The target was a type II toxin-antitoxin system HicB family antitoxin from Lactobacillaceae.

Target sequence: MKTVDHIVAYPIIIKYVADNSGYPYLVTIPDLNNSMTEGKSVENAIAMAKDYIGTTSLVEELPKSNYTLPKANKGETVTLIRVNVSEYKRKNDIIS

Starting nanobody, numbered sequentially like the target: EVQLVESGGGLVQAGGSLRLSCVASGITIFLASMAWYRQPPGNERDWVATIINRYTDYADSVKGRFTVSRDNAKNTLYLQMNSLEPEDTATYYCWDRSREIWGQGTLVTVSS

Predicted structure:
Amino acid sequence: MKTVDHIVAYPIIIKYVADNSGYPYLVTIPDLNNSMTEGKSVENAIAMAKDYIGTTSLVEELPKSNYTLPKANKGETVTLIRVNVSEYKRKNDIIS
Amino acid sequence: EVQLVESGGGLVQAGGSLRLSCVASGITIFLASMAWYRQPPGNERDWVATIINRYTDYADSVKGRFTVSRDNAKNTLYLQMNSLEPEDTATYYCWDRSREIWGQGTLVTVSS
Repeated sequence: MKTVDHIVAYPIIIKYVADNSGYPYLVTIPDLNNSMTEGKSVENAIAMAKDYIGTTSLVEELPKSNYTLPKANKGETVTLIRVNVSEYKRKNDIIS
Repeated sequence: EVQLVESGGGLVQAGGSLRLSCVASGITIFLASMAWYRQPPGNERDWVATIINRYTDYADSVKGRFTVSRDNAKNTLYLQMNSLEPEDTATYYCWDRSREIWGQGTLVTVSS
């Protein structure tokens, strides 16, 4: 019997973009075809990226984890984030 | 072939309601960061509301009166506008931030 949660990890790139959106921290997720989301702060941007990955898992198969951080360009923050996909699905009542 | 098309604008009396639609084609909006902006006559575009995945946020001037939502089955973004005021008169645009695509806009005129 296997009850192990499915956990993935991906690098994200966070860039501050001054605009009037109220969400100036723009996030790119290279491993998800450079999909983008955004946040109100660096911390919120990380949370939004985790939610984006979780939501993506509801509609398509996620790629394998990638632990290789890309080089940060000027003004970019690069970090690795980890998402428990199984927990996300349980929390959103979408298990099977 | 990717398009965003707004509709539902028109003339309405103050205190009234309208529901705007933004239908996407050539892309799915399920995960997209989408927003509504408005451009009052002779002025710049102003942010109105954002939906990111399942989270929403609003400009202070419309909080409590406007609601943004999304119907994934219809690939459509909505803006429900209640308690309309003459100051809400503008062309309303939907925007997909990640793809940098704007709709062509729908005019809302609120008369006193």

All structures and binding outcomes here were computed, not measured.

## Mutant 1: I52L, R54T, D57N

I52L, R54T and D57N rendered the binder far less potent in predicted binding. In the starting CDR2, I52 had packed against target Y23, E38 and M48, while R54 and D57 formed salt bridges with target D51 and K40, respectively. The mutant could not be placed reliably on the target. Removing both charges may have hurt, but no mutation could be blamed individually.

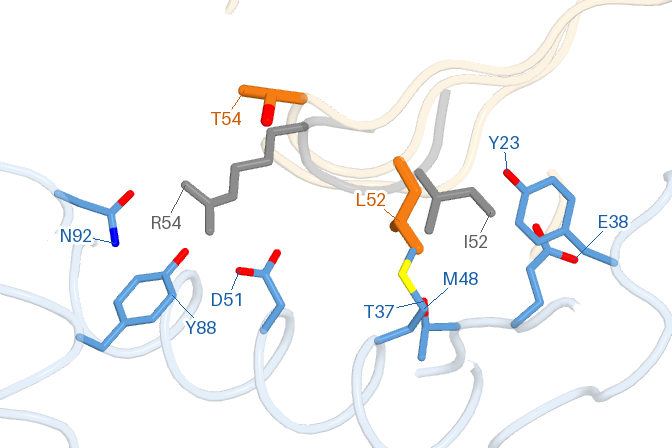
I52L and R54T laid onto the earlier design's pose, with old side chains gray, new ones orange and target residues, including Y23, E38 and D51, blue. These views use one predicted model apiece and draw its polar contacts as dashes; the text counts only contacts that most of the models share.

## Mutant 2: D57S

Note that D57S was expected to weaken the complex relative to the starting design. Binder D57 had rested against target Y23 and paired with K40. Serine, small and neutral, could not supply that salt bridge, a plausible cause, although no dependable model of the complex emerged.

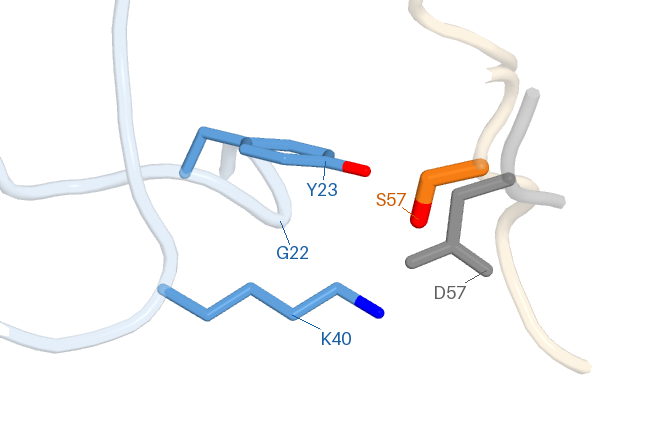
D57S beside target G22, Y23 and K40.

## Mutant 3: S33H

S33H appeared inconsequential for predicted binding and was not kept. In CDR1, S33 had packed against target E38 and hydrogen-bonded to it. Histidine preserved both interactions and also reached target Y23, suggesting room for a larger side chain here without any clear reward.

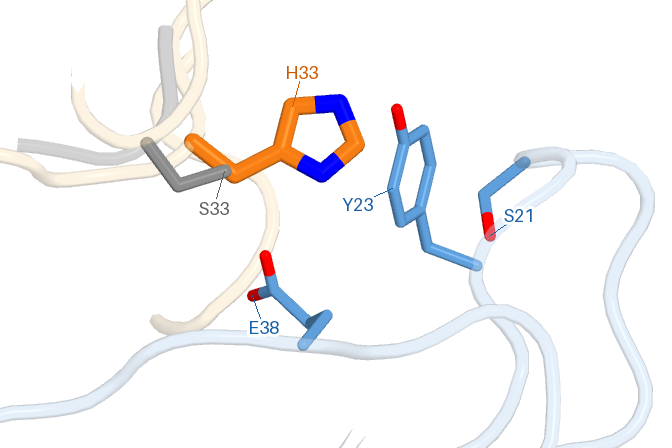
S33H with target S21, Y23 and E38.

## Mutant 4: S33D

The S33D mutant was one to drop, predicted to bind far worse. Aspartate put a negative charge where serine had bonded to target E38, itself negative. Repulsion was the likely explanation, given that histidine had been tolerated, though the binder's placement was too uncertain to show it.

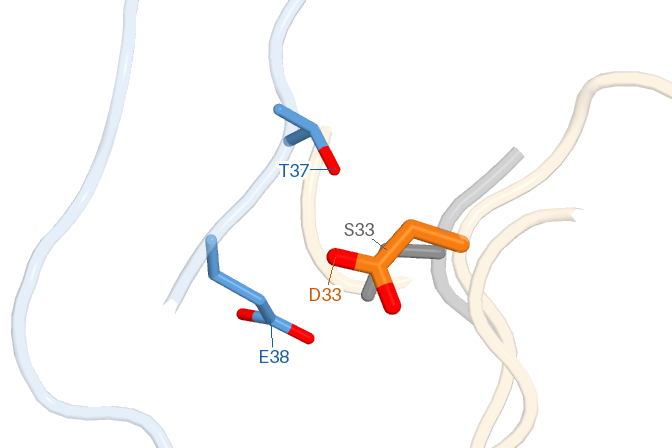
S33D next to target T37 and E38.

## Mutant 5: D57E

When D57E was put into the binder, computed affinity rose. Glutamate kept the salt bridge to target K40 and the packing against Y23, and added a hydrogen bond to that tyrosine. Its extra methylene probably gave the same charge a better reach. Binder F30 lost contact with target T55, and binder T50 with target Y23, yet this became the best design so far, and E57 was carried forward.

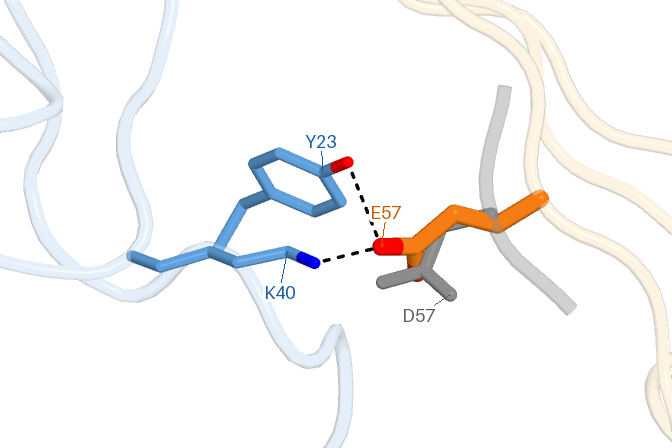
D57E alongside target Y23 and K40.

## Mutant 6: E57D, R97Y, S98F

E57D, R97Y and S98F made for a much less potent binder in the prediction, with no trustworthy bound arrangement. E57D undid the previous gain. In CDR3, R97 had formed salt bridges with target D19 and E38, which tyrosine could not replace, while S98 had only grazed target M36. Losing a positive charge between two acids probably contributed.

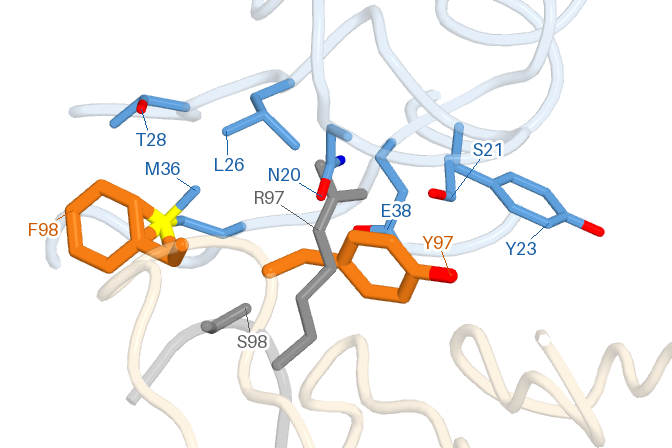
R97Y and S98F among target S21, Y23, L26, M36 and E38.

## Mutant 7: L31I, N53F, S98A

Together, L31I, N53F and S98A were expected to weaken the complex greatly. Binder L31 had packed against target Y52 and T55, and binder S98 had made little contact. Binder N53 had hydrogen-bonded to target T37, D51 and the backbone of M48. Phenylalanine could make none of those bonds, so N53F was a reasonable suspect, but three mutations and an unresolved placement left the question open.

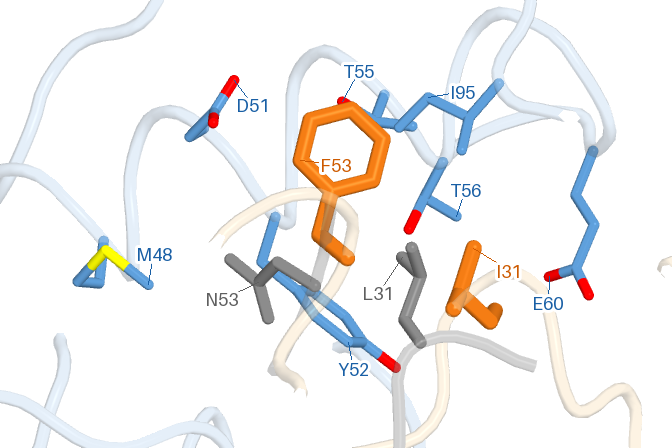
N53F and L31I near target M48, D51, Y52 and T55.

## Mutant 8: R54N, E57D, R97Y

R54N, E57D and R97Y appeared detrimental to modelled binding. Binder N54 only brushed target T55, where arginine had paired with target D51. Binder Y97 contacted target S21 and E38 but lacked arginine's two salt bridges, while binder D57 still bonded to target Y23 and K40. New contacts elsewhere, including a hydrogen bond from framework Y37 to target N20, apparently did not make up for the lost charge pairs.

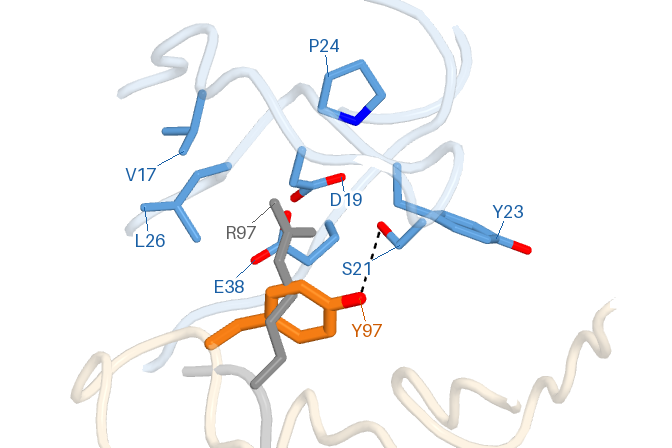
R97Y with target D19, S21, Y23 and E38.

## Mutant 9: L31N, E57M, S98F

The L31N, E57M, S98F mutant was dropped, as its predicted binding was far worse. It replaced the leucine lying against target Y52 and T55 with a polar residue, removed the charge facing target K40, and put a large hydrophobic ring near target M36. Any of these could have mattered, and there was no credible complex to help distinguish them.

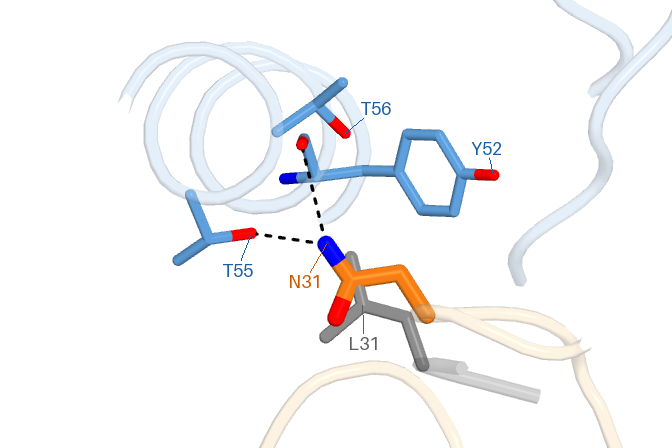
L31N beside target Y52, T55 and T56.

## Mutant 10: L31F

With L31F in the binder, predicted affinity fell. Phenylalanine kept leucine's contacts with target Y52 and T55 and extended to T56 and V59. However, binder N53 lost its hydrogen bonds to target T37 and the M48 backbone, gaining one to T55 instead. The ring may have bought extra packing at the cost of disturbing that polar network.

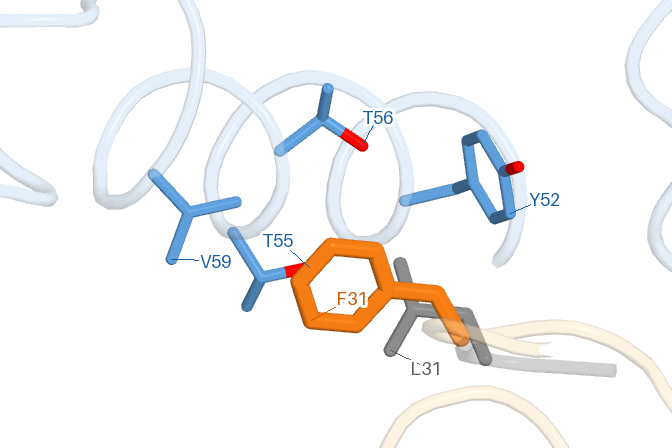
L31F with target Y52, T55, T56 and V59.

## Mutant 11: S33V, I52R, S98H

S33V, I52R and S98H rendered the binder far more potent in predicted binding. Like isoleucine, binder R52 lay against target Y23 and E38, but it added a salt bridge to E38. Binder H98 hydrogen-bonded to the same glutamate and packed against target L26 and M36, where serine had hardly reached. Binder V33 gave up serine's bond to E38 and made only light contact.

Better pairing around target E38 plausibly outweighed the loss of the salt bridges from binder R54 and E57, although no mutation was tested alone. All three were carried forward in the best design so far.

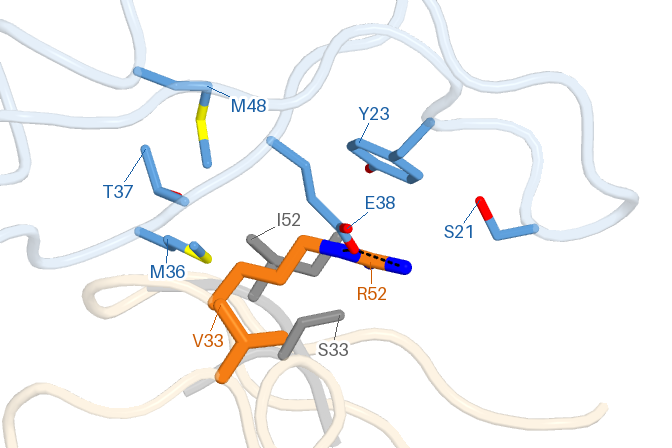
I52R and S33V among target Y23, M36, T37, E38 and M48.

## Mutant 12: L31N, R54H, Y55D

L31N, R54H and Y55D were expected to weaken the complex. Binder L31 had by now spread across target Y52, T55, T56, V59 and E60, and asparagine reached only the first two. Binder H54 exchanged a hydrogen bond to target N92 for one to T55. Binder D55 bonded to target Y23 but abandoned tyrosine's packing against target M48 and D51. The new polar contacts seemed poor substitutes for the surface formerly covered.

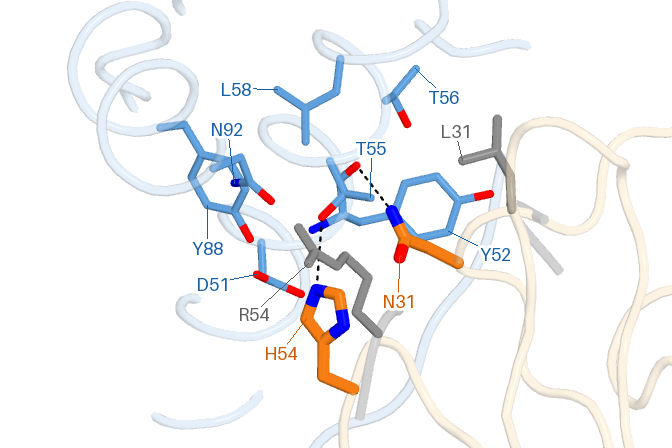
L31N and R54H near target D51, Y52, T55 and N92.

## Mutant 13: Y55N

Y55N alone appeared detrimental to computed binding. The binder's tyrosine had lain against target M48 and D51, which the shorter asparagine scarcely reached. The backbone hydrogen bond between binder L31 and target Y52 also disappeared. As with the earlier aspartate, a small polar side chain seemed unable to replace the ring against this helix.

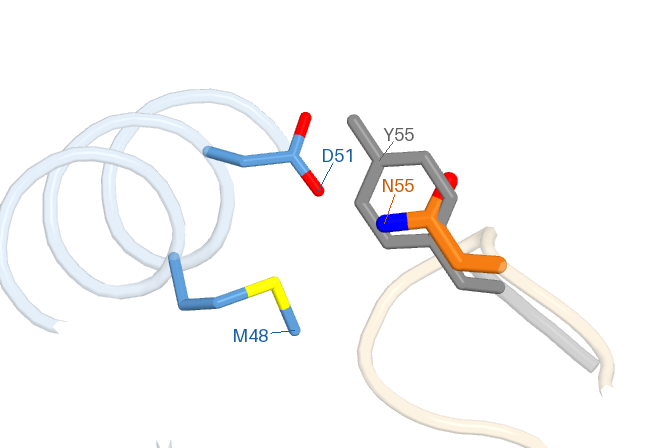
Y55N beside target M48 and D51.

## Mutant 14: L31F, R52S, R54P

The L31F, R52S, R54P mutant was discarded: it was predicted to bind far worse and had no well-defined position on the target. L31F had already been unfavorable alone, and R52S removed a salt bridge to target E38. R54P took away the side chain contacting target T55 and N92, and proline may also have distorted CDR2. Their shares of the loss could not be separated.

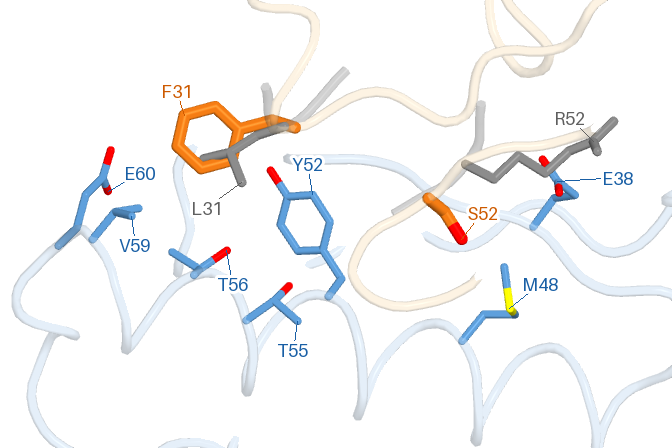
L31F and R52S with target E38, M48, Y52 and T55.

## Mutant 15: A32K, R99N, E100K

When A32K, R99N and E100K were put into the binder, modelled affinity rose, and all three were kept in the best design so far. None of these positions touched the target consistently before or after. Elsewhere, binder Y55 gained a hydrogen bond to target D51, and binder F30 and V33 gained packing while L31 lost some. The contacts did not clearly explain the result, though a more positive binder may have suited this acidic site.

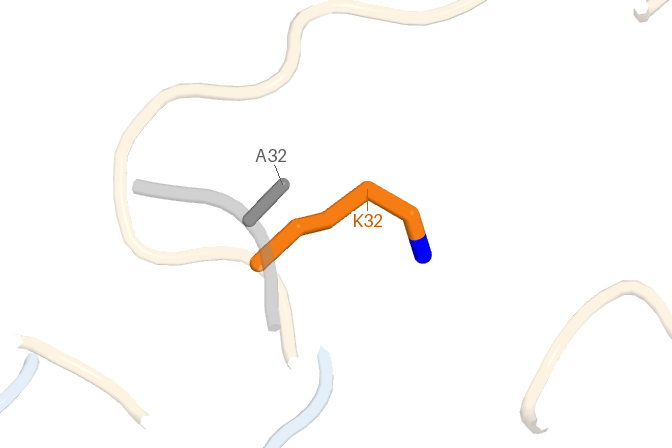
A32K, with no target residue close enough to be drawn.

## Mutant 16: Y55H, E57K, R97H

Y55H, E57K and R97H left the binder much less potent in the prediction, without a reliable bound structure. Binder E57 had by then only skimmed target Y23, whereas binder Y55 had engaged target M48 and D51, and binder R97 had bridged target D19 and E38. Histidine, shorter than arginine and mostly neutral, was unlikely to sustain those bridges, though the other mutations may also have contributed.

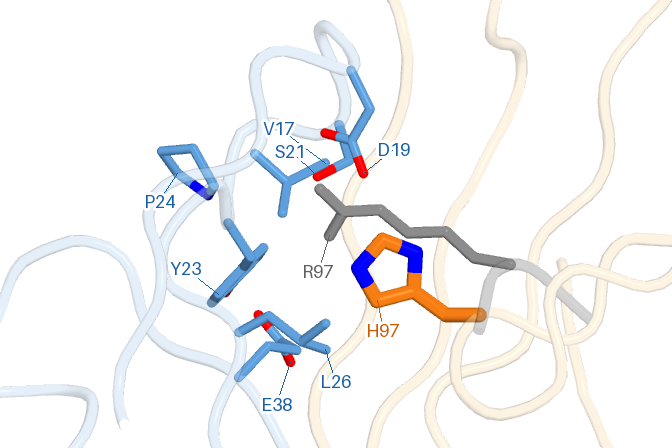
R97H among target D19, S21, Y23 and E38.

## What the target wanted from a binder

The best design overall was mutant 15, carrying A32K, S33V, I52R, D57E, S98H, R99N and E100K. It was predicted to bind far better than the starting nanobody, and its interface was modelled with confidence.

Final sequence: EVQLVESGGGLVQAGGSLRLSCVASGITIFLKVMAWYRQPPGNERDWVATIRNRYTEYADSVKGRFTVSRDNAKNTLYLQMNSLEPEDTATYYCWDRHNKIWGQGTLVTVSS

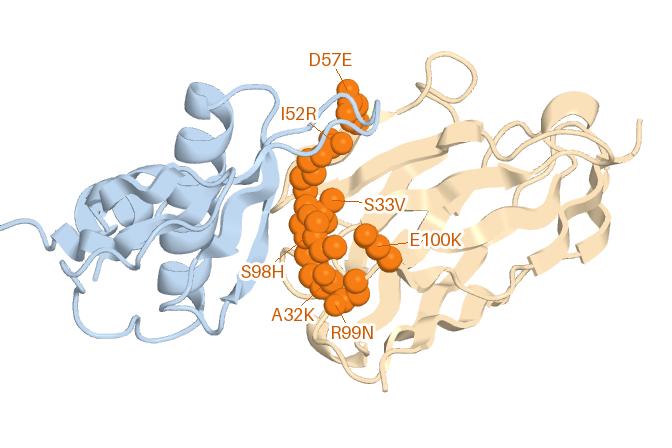
The whole final complex, with the target pale blue, the binder pale orange and the side chains that differ from the start as orange spheres.

The predictions favored positive charges and hydrogen-bond donors around target E38 and D19. Binder R52 and R97 supplied the salt bridges, and H98 added a hydrogen bond while packing against target M36 and T37. These binder positions were only ever mutated in combinations, so their individual worth remained an inference. Nearby, binder position 33 accepted serine, histidine or, alongside other mutations, valine, but not aspartate.

Along the target helix bearing M48 to V59, the predictions favored hydrophobic packing from binder F30 and L31, with leucine preferred to phenylalanine at 31, and a tyrosine at binder position 55 over target M48 and D51. Binder N53 tied together target T37, M48 and D51 through hydrogen bonds, and binder R54 reached target N92. At binder position 57, glutamate was preferred to aspartate, and aspartate to serine, although that residue lay outside the final interface.

The changes to avoid, by these predictions, were placing an acid beside target E38, removing the interface arginines, and trading binder L31 or Y55 for small polar residues. Extra contact from a larger side chain was not enough in itself, particularly when it came with a disrupted hydrogen-bond network at binder N53.